A nanobody on a BspC domain-containing protein, one mutation at a time

The surface covered by this binder is a patch of a BspC domain-containing protein from Hyphomicrobiales, where helices, strands and loops bring greasy, aromatic and charged side chains close together. The binder is a nanobody, a single antibody domain that reaches its target mainly through three variable loops, CDR1, CDR2 and CDR3. No binding was measured for any design here; the structures and the effects alike are the output of a structure prediction model.

Target sequence: MKSMRLLMITAIALASVSGPSRAEAPPRKSADYKGNYRTLVKDQHASPQIADCIATGHDLVKKSRAFDRLGFTDSDVKGTKVKRQTGTFSPADRSVVSTIVSVPGQARMRSGSVDWTDITLRCGFRKDSLRAIEIKPKAR

Starting nanobody: QVQLVESGGGLVQAGGSLRLSCAASGFTVSTYNIYWYRQAPGKEREWVAAILAIFGSAEYADSVKGRFTISRDNAKNTVYLQMNSLKPEDTAVYYCYVRASGRYWGQGTQVTVSA

Structure prediction before any mutation:
């Protein structure tokens, strides 16, 4: 039957549907996460959500194909934007979130000149739970 | 006003060492990310090393890892690049850089490594 063969082809295409640029579920927490989180709260006076965002971002970047390191300053933490509005995380990640934390920073590129570029670390929360995270390059 | 002044460049034989200094004013070096870049004649400026404010880690380009060490002296508000086991390909003008309220570069210091 023609429809059954189309379903087989669709199933193969669905196996590759996990697009490379979709925002991921937050990575598993590394051994460094707890110490990094604590330092941000205690020494940088970051809110729990901002600290969770940055500490999780350091774990995320280890798996990124584009970047291998994040760098933040005290003024980046202070300049973090928190938007409390229910909506989708991004056009590429339709996860429903109630808060978006946007942290300015820099990331080291893995390839090319192996340079640092300006980025925004975006974290989407549903209540107090981190649900989506991405490292977004800034336009030049 | 933010200023960065590099010093410590010079002529050195291959296998030698130099220490570059980046004296900073108008900001506190411990609260910002400080970067070393270099530019060889006819090449694009390339990143060499960084010392990060939050979590304090030092980061290096693969080409200098194990040979160069970045550090800071908060009392002197100065960042250093210790360069050991120098090679002719390390010949370049070395710049320090900070992203603060804006983007600021030092004037650069010439490092020349003879074969």
């Amino acid at each position: 039957m023609k429809s059954m063969r189309l379903l087989m082809i669709t199933a193969i295409a669905l196996a590759s549907v996990s697009g490379p640029s979709r925002a991921e579920a937050p990575p598993r927490k590394s051994a460094d996460y707890k110490g990094n989180y604590r330092t941000l709260v205690k020494d940088q006076h970051a809110s729990p959500q901002i600290a969770d965002c940055i500490a999780t971002g350091h774990d995320l970047v280890k798996k990124s194909r584009a970047f291998d390191r994040l760098g933040f300053t005290d003024s980046d933490v202070k300049g973090t934007k928190v938007k409390r509005q229910t909506g989708t995380f991004s056009p590429a990640d339709r996860s429903v979130v109630s808060t978006i934390v946007s942290v300015p920073g820099q990331a080291r590129m893995r390839s090319g000149s192996v340079d640092w570029t300006d980025i925004t670390l975006r974290c989407g929360f549903r209540k107090d739970s981190l649900r989506a995270i991405e490292i977004k390059p800034k336009a030049r | 006003q933010v200023q960065l002044v590099e010093s410590g460049g010079g002529l050195v034989q291959a296998g030698g060492s130099l220490r570059l200094s980046c004296a900073a004013s108008g900001f506190t070096v411990s609260t910002y990310n400080i970067y070393w870049y270099r530019q060889a004649p006819g090449k694009e400026r390339e990143w060499v090393a960084a010392i990060l404010a939050i979590f304090g880690s030092a980061e290096y380009a693969d080409s200098v890892k194990g040979r160069f060490t970045i550090s800071r002296d908060n009392a002197k508000n100065t960042v250093y690049l210790q360069m050991n086991s120098l090679k002719p390909e390390d010949t370049a003008v070395y710049y320090c850089y900070v992203r603060a309220s804006g983007r600021y570069w030092g004037q650069g210091t010439q490092v020349t490594v003879s074969a």

Residues are numbered sequentially along each chain shown, not by an antibody scheme. In the starting model, CDR2 covered the greasy part of the patch: the binder's Ile54 sat against the target's Leu40, Gln44, Phe72 and Thr73, and its Phe55 against Asn36, Thr39, Leu40 and His58. Tyr35 of CDR1 and Leu52 of CDR2 lay on the target's Trp116. Around them were charged pairs: the binder's Glu59 with the target's Arg69 and Arg108, Arg99 with Asp76 and Asp118, and Arg103 with Asp118. Each mutant below was compared with the best design so far, called the parent.

The first mutant combined Glu59 to Gly in CDR2 with Arg99 to Asp in CDR3, and was predicted to bind far more weakly than the parent. Glu59 had paired with the target's Arg69 and Arg108, and Arg99 with Asp76 and Asp118. Neither new residue was placed with confidence. The lost charge pairing probably hurt, but the two mutations cannot be told apart. The parent stayed.

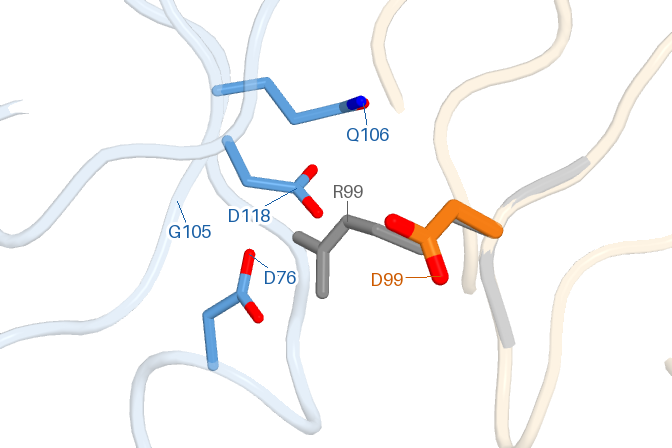
Close-up of Arg99 to Asp, the mutant laid onto the parent's pose, with the old side chain gray, the new one orange and the target's Asp76, Gly105, Gln106 and Asp118 blue. The close-ups each come from a single predicted structure, whose polar contacts are dashed; the text goes by what most predictions agree on, which may be fewer bonds.

Next came Ala53 to Ser in CDR2, and predicted affinity was essentially unchanged. Ala53 only grazed the target's Phe72 and Thr73; Ser53 touched the same two just as lightly, along with Asp74. A small side chain had replaced another at a lightly used spot, which probably explains the flat result. The parent was kept.

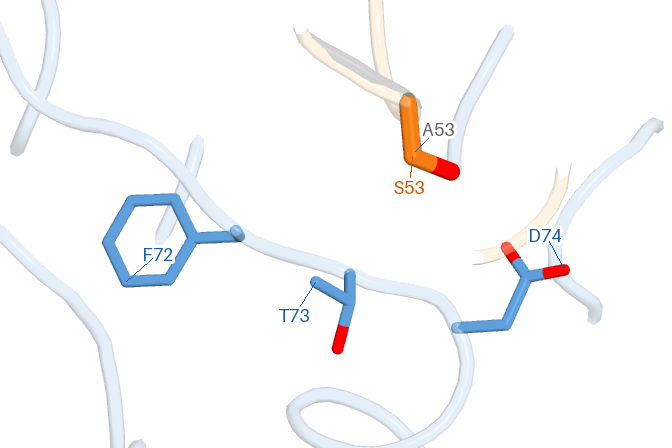
Ala53 to Ser beside the target's Phe72, Thr73 and Asp74.

Tyr35 to Ala, in CDR1, was inferior by a large margin in the prediction. Tyr35 had hydrogen-bonded to the target's Gln106 and packed on Trp116, whereas Ala35 had no reliably modelled position. The likely reason is the loss of a large aromatic side chain facing Trp116. The parent did not change.

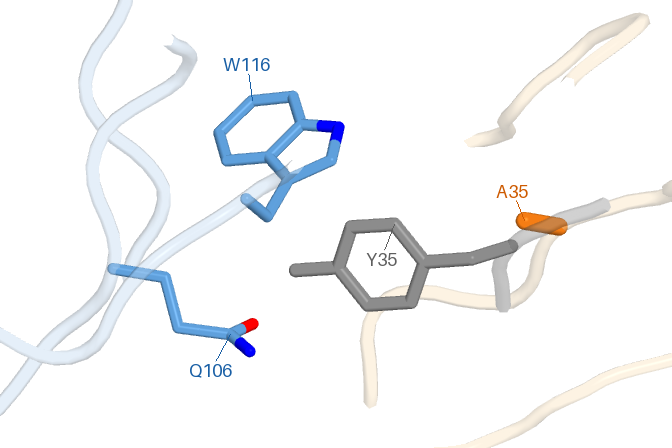
Tyr35 to Ala, with the target's Gln106 and Trp116.

With Arg99 to Pro in CDR3, predicted affinity decreased plainly. The parent's Arg99 formed salt bridges with the target's Asp76 and Asp118 and lay against Gln106. Proline carries no charge to offer those acids, a probable cause of the drop, though the model was unsure where Pro99 sat. Arg99 remained in the parent.

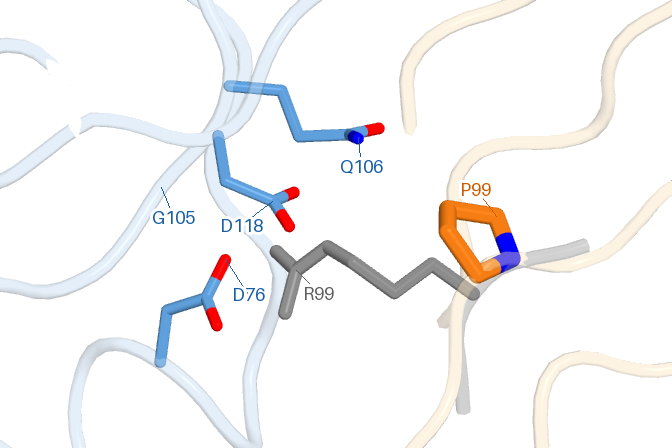
Arg99 to Pro, with the target's Asp76, Gly105, Gln106 and Asp118.

The neighboring CDR3 residue was then changed, Ala100 to Gly, and this mutant was predicted to bind far more tightly. Ala100 had made no steady contact. Gly100 hydrogen-bonded through its backbone to the target's Ser75, as did the binder's Ser101, and Arg99 now also packed on Gly105. Losing even a methyl group may have let the loop settle closer. Gly100 was carried forward in a new parent.

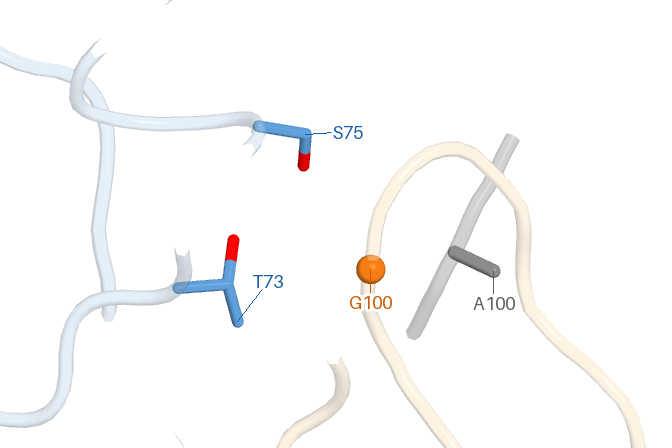
Ala100 to Gly near the target's Thr73 and Ser75.

Ser57 to Gly, in CDR2, came out about level with its parent. Ser57 had hydrogen-bonded to the target's Arg69, which Gly57 merely brushed, and the binder's Ile54 no longer packed on Leu40. The contacts alone would suggest a loss, so they do not explain the result. The parent kept Ser57.

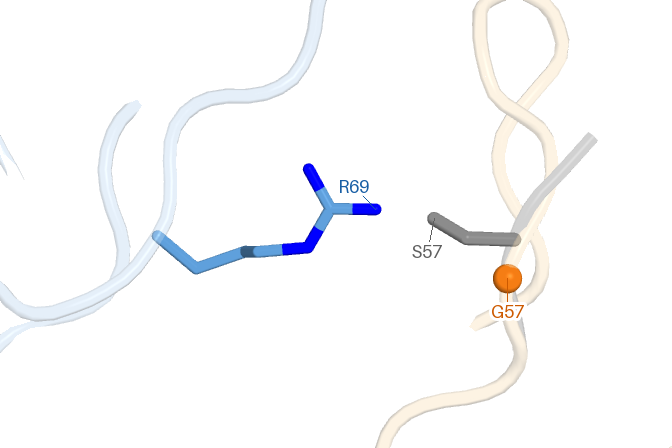
Ser57 to Gly beside the target's Arg69.

Position 35 was revisited with Tyr35 to Phe, and this time predicted affinity increased plainly. Phe35 still packed on the target's Trp116 and now on Gln106 too. The hydrogen bond from Tyr35 to Gln106 was gone, but the binder's Asn33 made one to the same residue, and Tyr60 gained a backbone hydrogen bond to Arg108. The aromatic ring, rather than the hydroxyl, seems to be what counts here. Phe35 joined Gly100 in the parent.

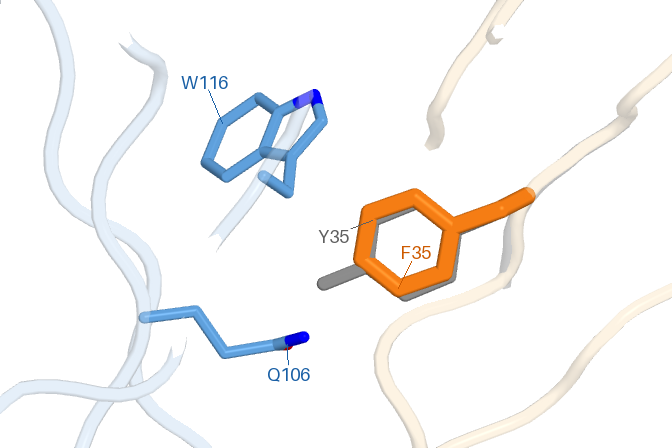
Tyr35 to Phe, with the target's Gln106 and Trp116.

The mutant with Ile54 to Ser in CDR2 was predicted to bind far worse. Ile54 had packed on the target's Leu40, Gln44, Phe72 and Thr73, and paired backbone to backbone with Phe72. Ser54 had no confident placement. Serine is small and polar, probably a poor substitute on so greasy a surface. The parent stood.

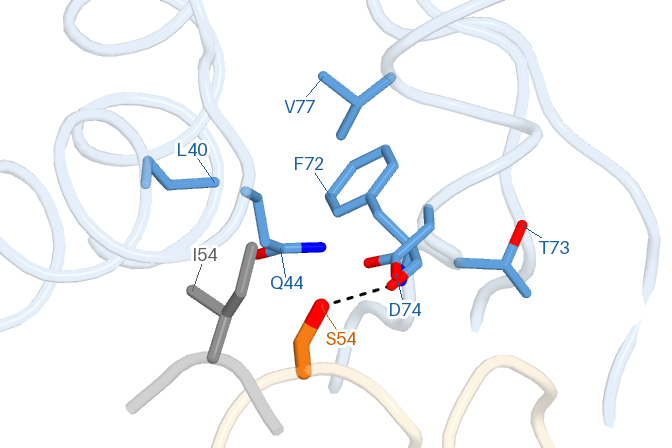
Ile54 to Ser, with the target's Leu40, Gln44, Phe72, Thr73, Asp74 and Val77.

Arg103 to Lys, in CDR3, left predicted affinity about where it was. Arg103 formed a salt bridge with the target's Asp118, and Lys103 formed one as well. The preserved positive charge is the natural explanation. The parent retained Arg103.

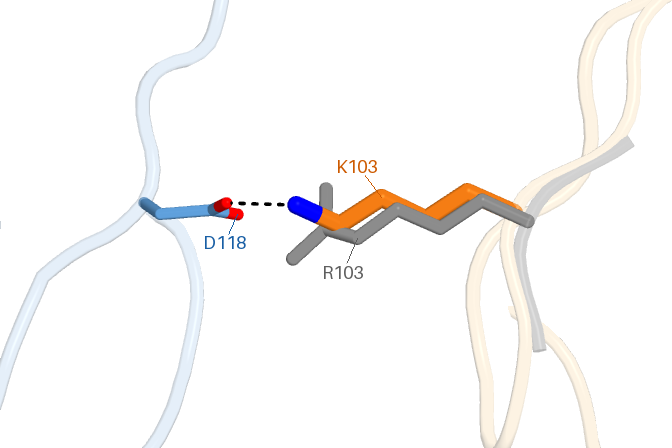
Arg103 to Lys facing the target's Asp118.

In the following mutant Gly100 became Leu, and it was far inferior by the score. Gly100 had lightly touched the target's Thr73 and Ser75; Leu100 made no steady contact. Nearby, the binder's Asn33 left Thr73, Arg99 left Gly105, and Ser101 lost its backbone hydrogen bond to Ser75. A bulky side chain probably pushed the loop away. Gly100 stayed in the parent.

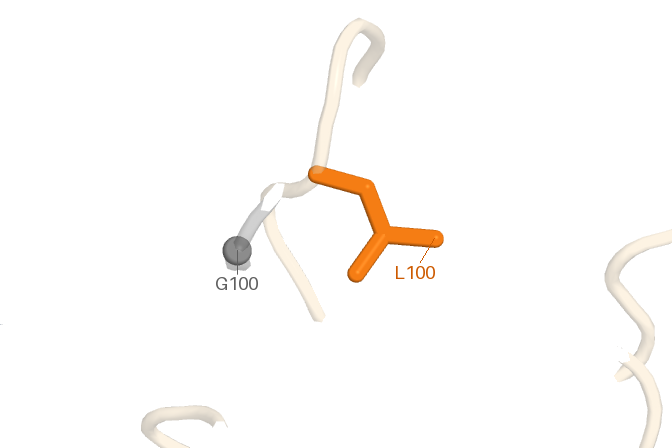
Gly100 to Leu, the parent binder laid onto the mutant's pose; no target residue is close enough to be drawn.

Leu52 to Arg in CDR2 was paired with Gly100 to Ala in CDR3, and the double mutant was predicted to bind far more weakly. Leu52 had packed on the target's Gly71 and Trp116, and neither replacement was confidently placed. A charged side chain probably suits that greasy contact poorly, but the change at position 100, back to the starting residue, may share the blame. The parent was unchanged.

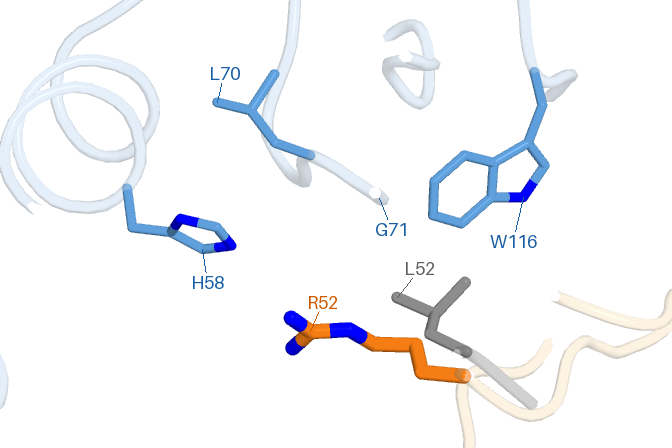
Leu52 to Arg, the mutant laid onto the parent's pose, with the target's His58, Leu70, Gly71 and Trp116.

Phe55 to His, also in CDR2, brought a large drop in predicted affinity. Phe55 had lain against the target's Asn36, Thr39, Leu40 and His58, but the model gave His55 no dependable position. Histidine keeps a ring but is more polar, which is probably the trouble here. Phe55 remained for the time being.

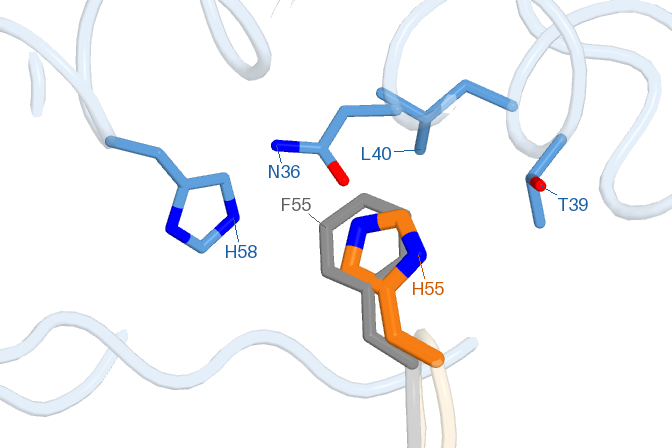
Phe55 to His, with the target's Asn36, Thr39, Leu40 and His58.

Thr31 to Leu, in CDR1, was also predicted to bind far worse than the parent. Thr31 only skimmed the target's Thr73 and Asp74, and Leu31 was not confidently modelled. Such slight contacts do not account for so large an effect. The parent kept Thr31.

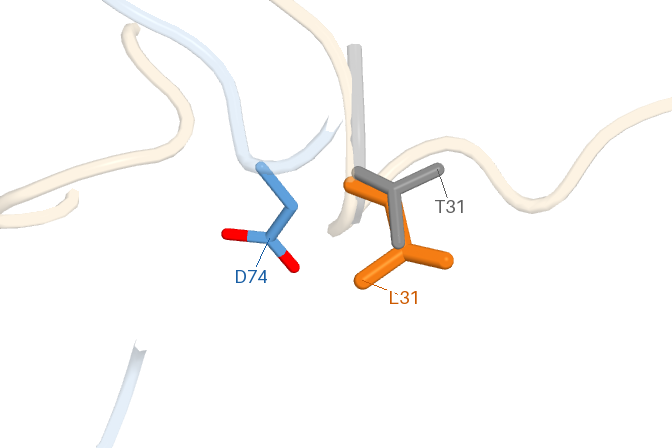
Thr31 to Leu, the mutant laid onto the parent's pose, near the target's Asp74.

Two loops changed together in the next mutant, Tyr32 to Ser in CDR1 and Phe55 to Leu in CDR2, and it was superior by the score, by a plain margin. Ser32 touched the target's Thr73 as lightly as Tyr32 had. Leu55 kept all four of Phe55's packing partners and added a backbone hydrogen bond to Gln44. Elsewhere, the binder's Thr31 paired backbone to backbone with Asp74, while Ser101 lost its hydrogen bond to Ser75. Leucine is still greasy, which may be why it was tolerated, but the gain cannot be assigned to either mutation. Both entered the parent.

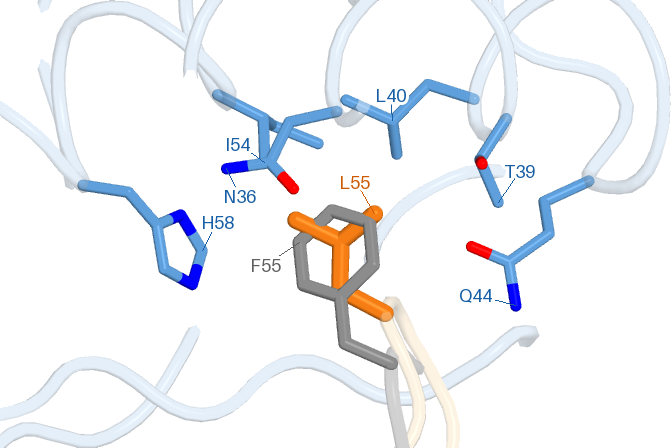
Phe55 to Leu, with the target's Asn36, Thr39, Leu40, Gln44, Ile54 and His58.

Arg99 to Glu, in CDR3, was predicted to bind more weakly, again by a plain margin. In this parent Arg99 formed a salt bridge with the target's Asp76 and packed on Gly105 and Gln106. Glu99 still reached Gln106 but set a negative charge close to Asp76, so repulsion is a likely cause. The binder's Asn33 and Phe35 also lost their contacts with Gln106. Arg99 was retained.

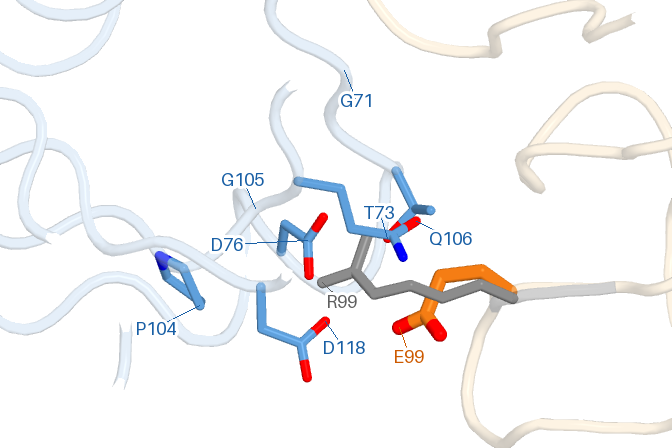
Arg99 to Glu, with the target's Gly71, Thr73, Asp76, Pro104, Gly105, Gln106 and Asp118.

Asn33 to Lys in CDR1 and Arg99 to Thr in CDR3 were then combined, and predicted affinity fell sharply. Asn33 had packed on the target's Thr73 and hydrogen-bonded to Gln106, while Arg99 had paired with Asp76. Neither new residue was placed reliably. Losing the charge at position 99 probably contributed, but the share due to Lys33 is unknown. The parent held.

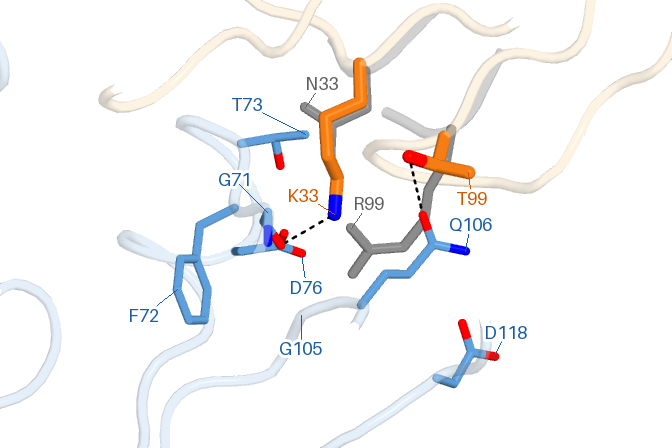
Asn33 to Lys and Arg99 to Thr, with the target's Gly71, Phe72, Thr73, Asp76, Gly105, Gln106 and Asp118.

The last mutant carried Phe35 to Asp in CDR1, and was predicted to bind far more weakly. Phe35 had packed on the target's Gln106 and Trp116; Asp35 made only a hydrogen bond to Trp116. The binder's Asn33 lost its hydrogen bond to Gln106, and Arg99 its salt bridge with Asp76. A small charged group probably cannot replace an aromatic ring here. The parent therefore finished as the best design.

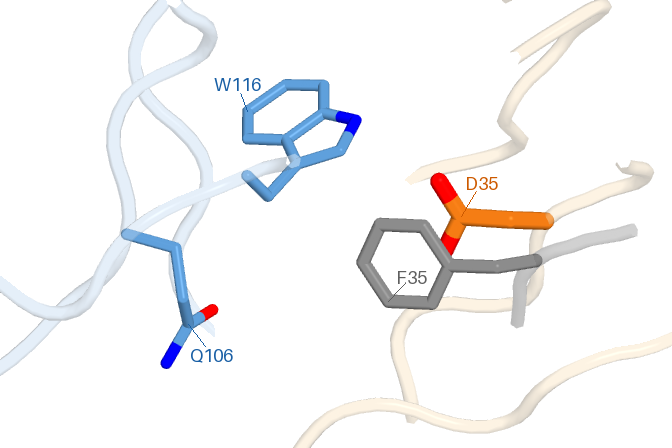
Phe35 to Asp, with the target's Gln106 and Trp116.

Best design overall, with Tyr32 to Ser, Tyr35 to Phe, Phe55 to Leu and Ala100 to Gly: QVQLVESGGGLVQAGGSLRLSCAASGFTVSTSNIFWYRQAPGKEREWVAAILAILGSAEYADSVKGRFTISRDNAKNTVYLQMNSLKPEDTAVYYCYVRGSGRYWGQGTQVTVSA

It was predicted to bind far more tightly than the starting nanobody, and its interface was modelled with confidence.

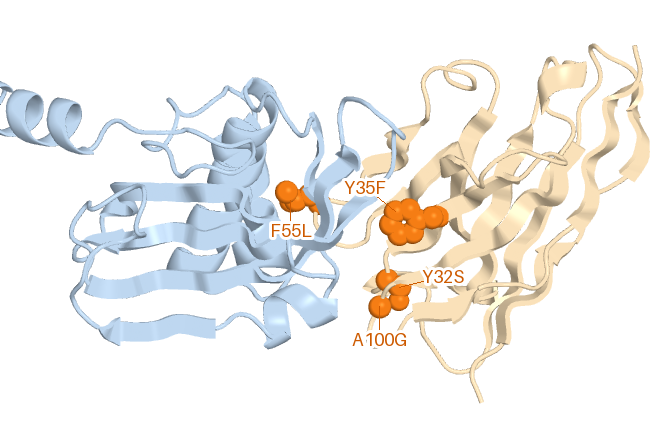
The whole final complex, target pale blue and binder pale orange, with the side chains that differ from the start shown as orange spheres.

For this target, the predictions favor a greasy center with matched charges around it. Position 35 wants an aromatic side chain against the target's Trp116, with Phe preferred to Tyr, and both Ala and Asp are best avoided. Position 54 wants a greasy residue such as Ile, and position 55 a nonpolar one: Leu served well, though only alongside Ser32, while His did badly. Leu52 looks worth keeping, although Arg was tried there only in a double mutant. Position 99 favors Arg, near the acidic Asp76; every replacement tried scored worse, two of them in company with other mutations. Position 103 accepts Arg or Lys opposite Asp118. Position 100 favors Gly, and bulk there should be avoided. Thr31 is best left alone, for reasons the contacts do not show, while positions 53 and 57 tolerate small changes. Glu59, which faces Arg69, was never tested by itself, so its importance remains a reasonable guess.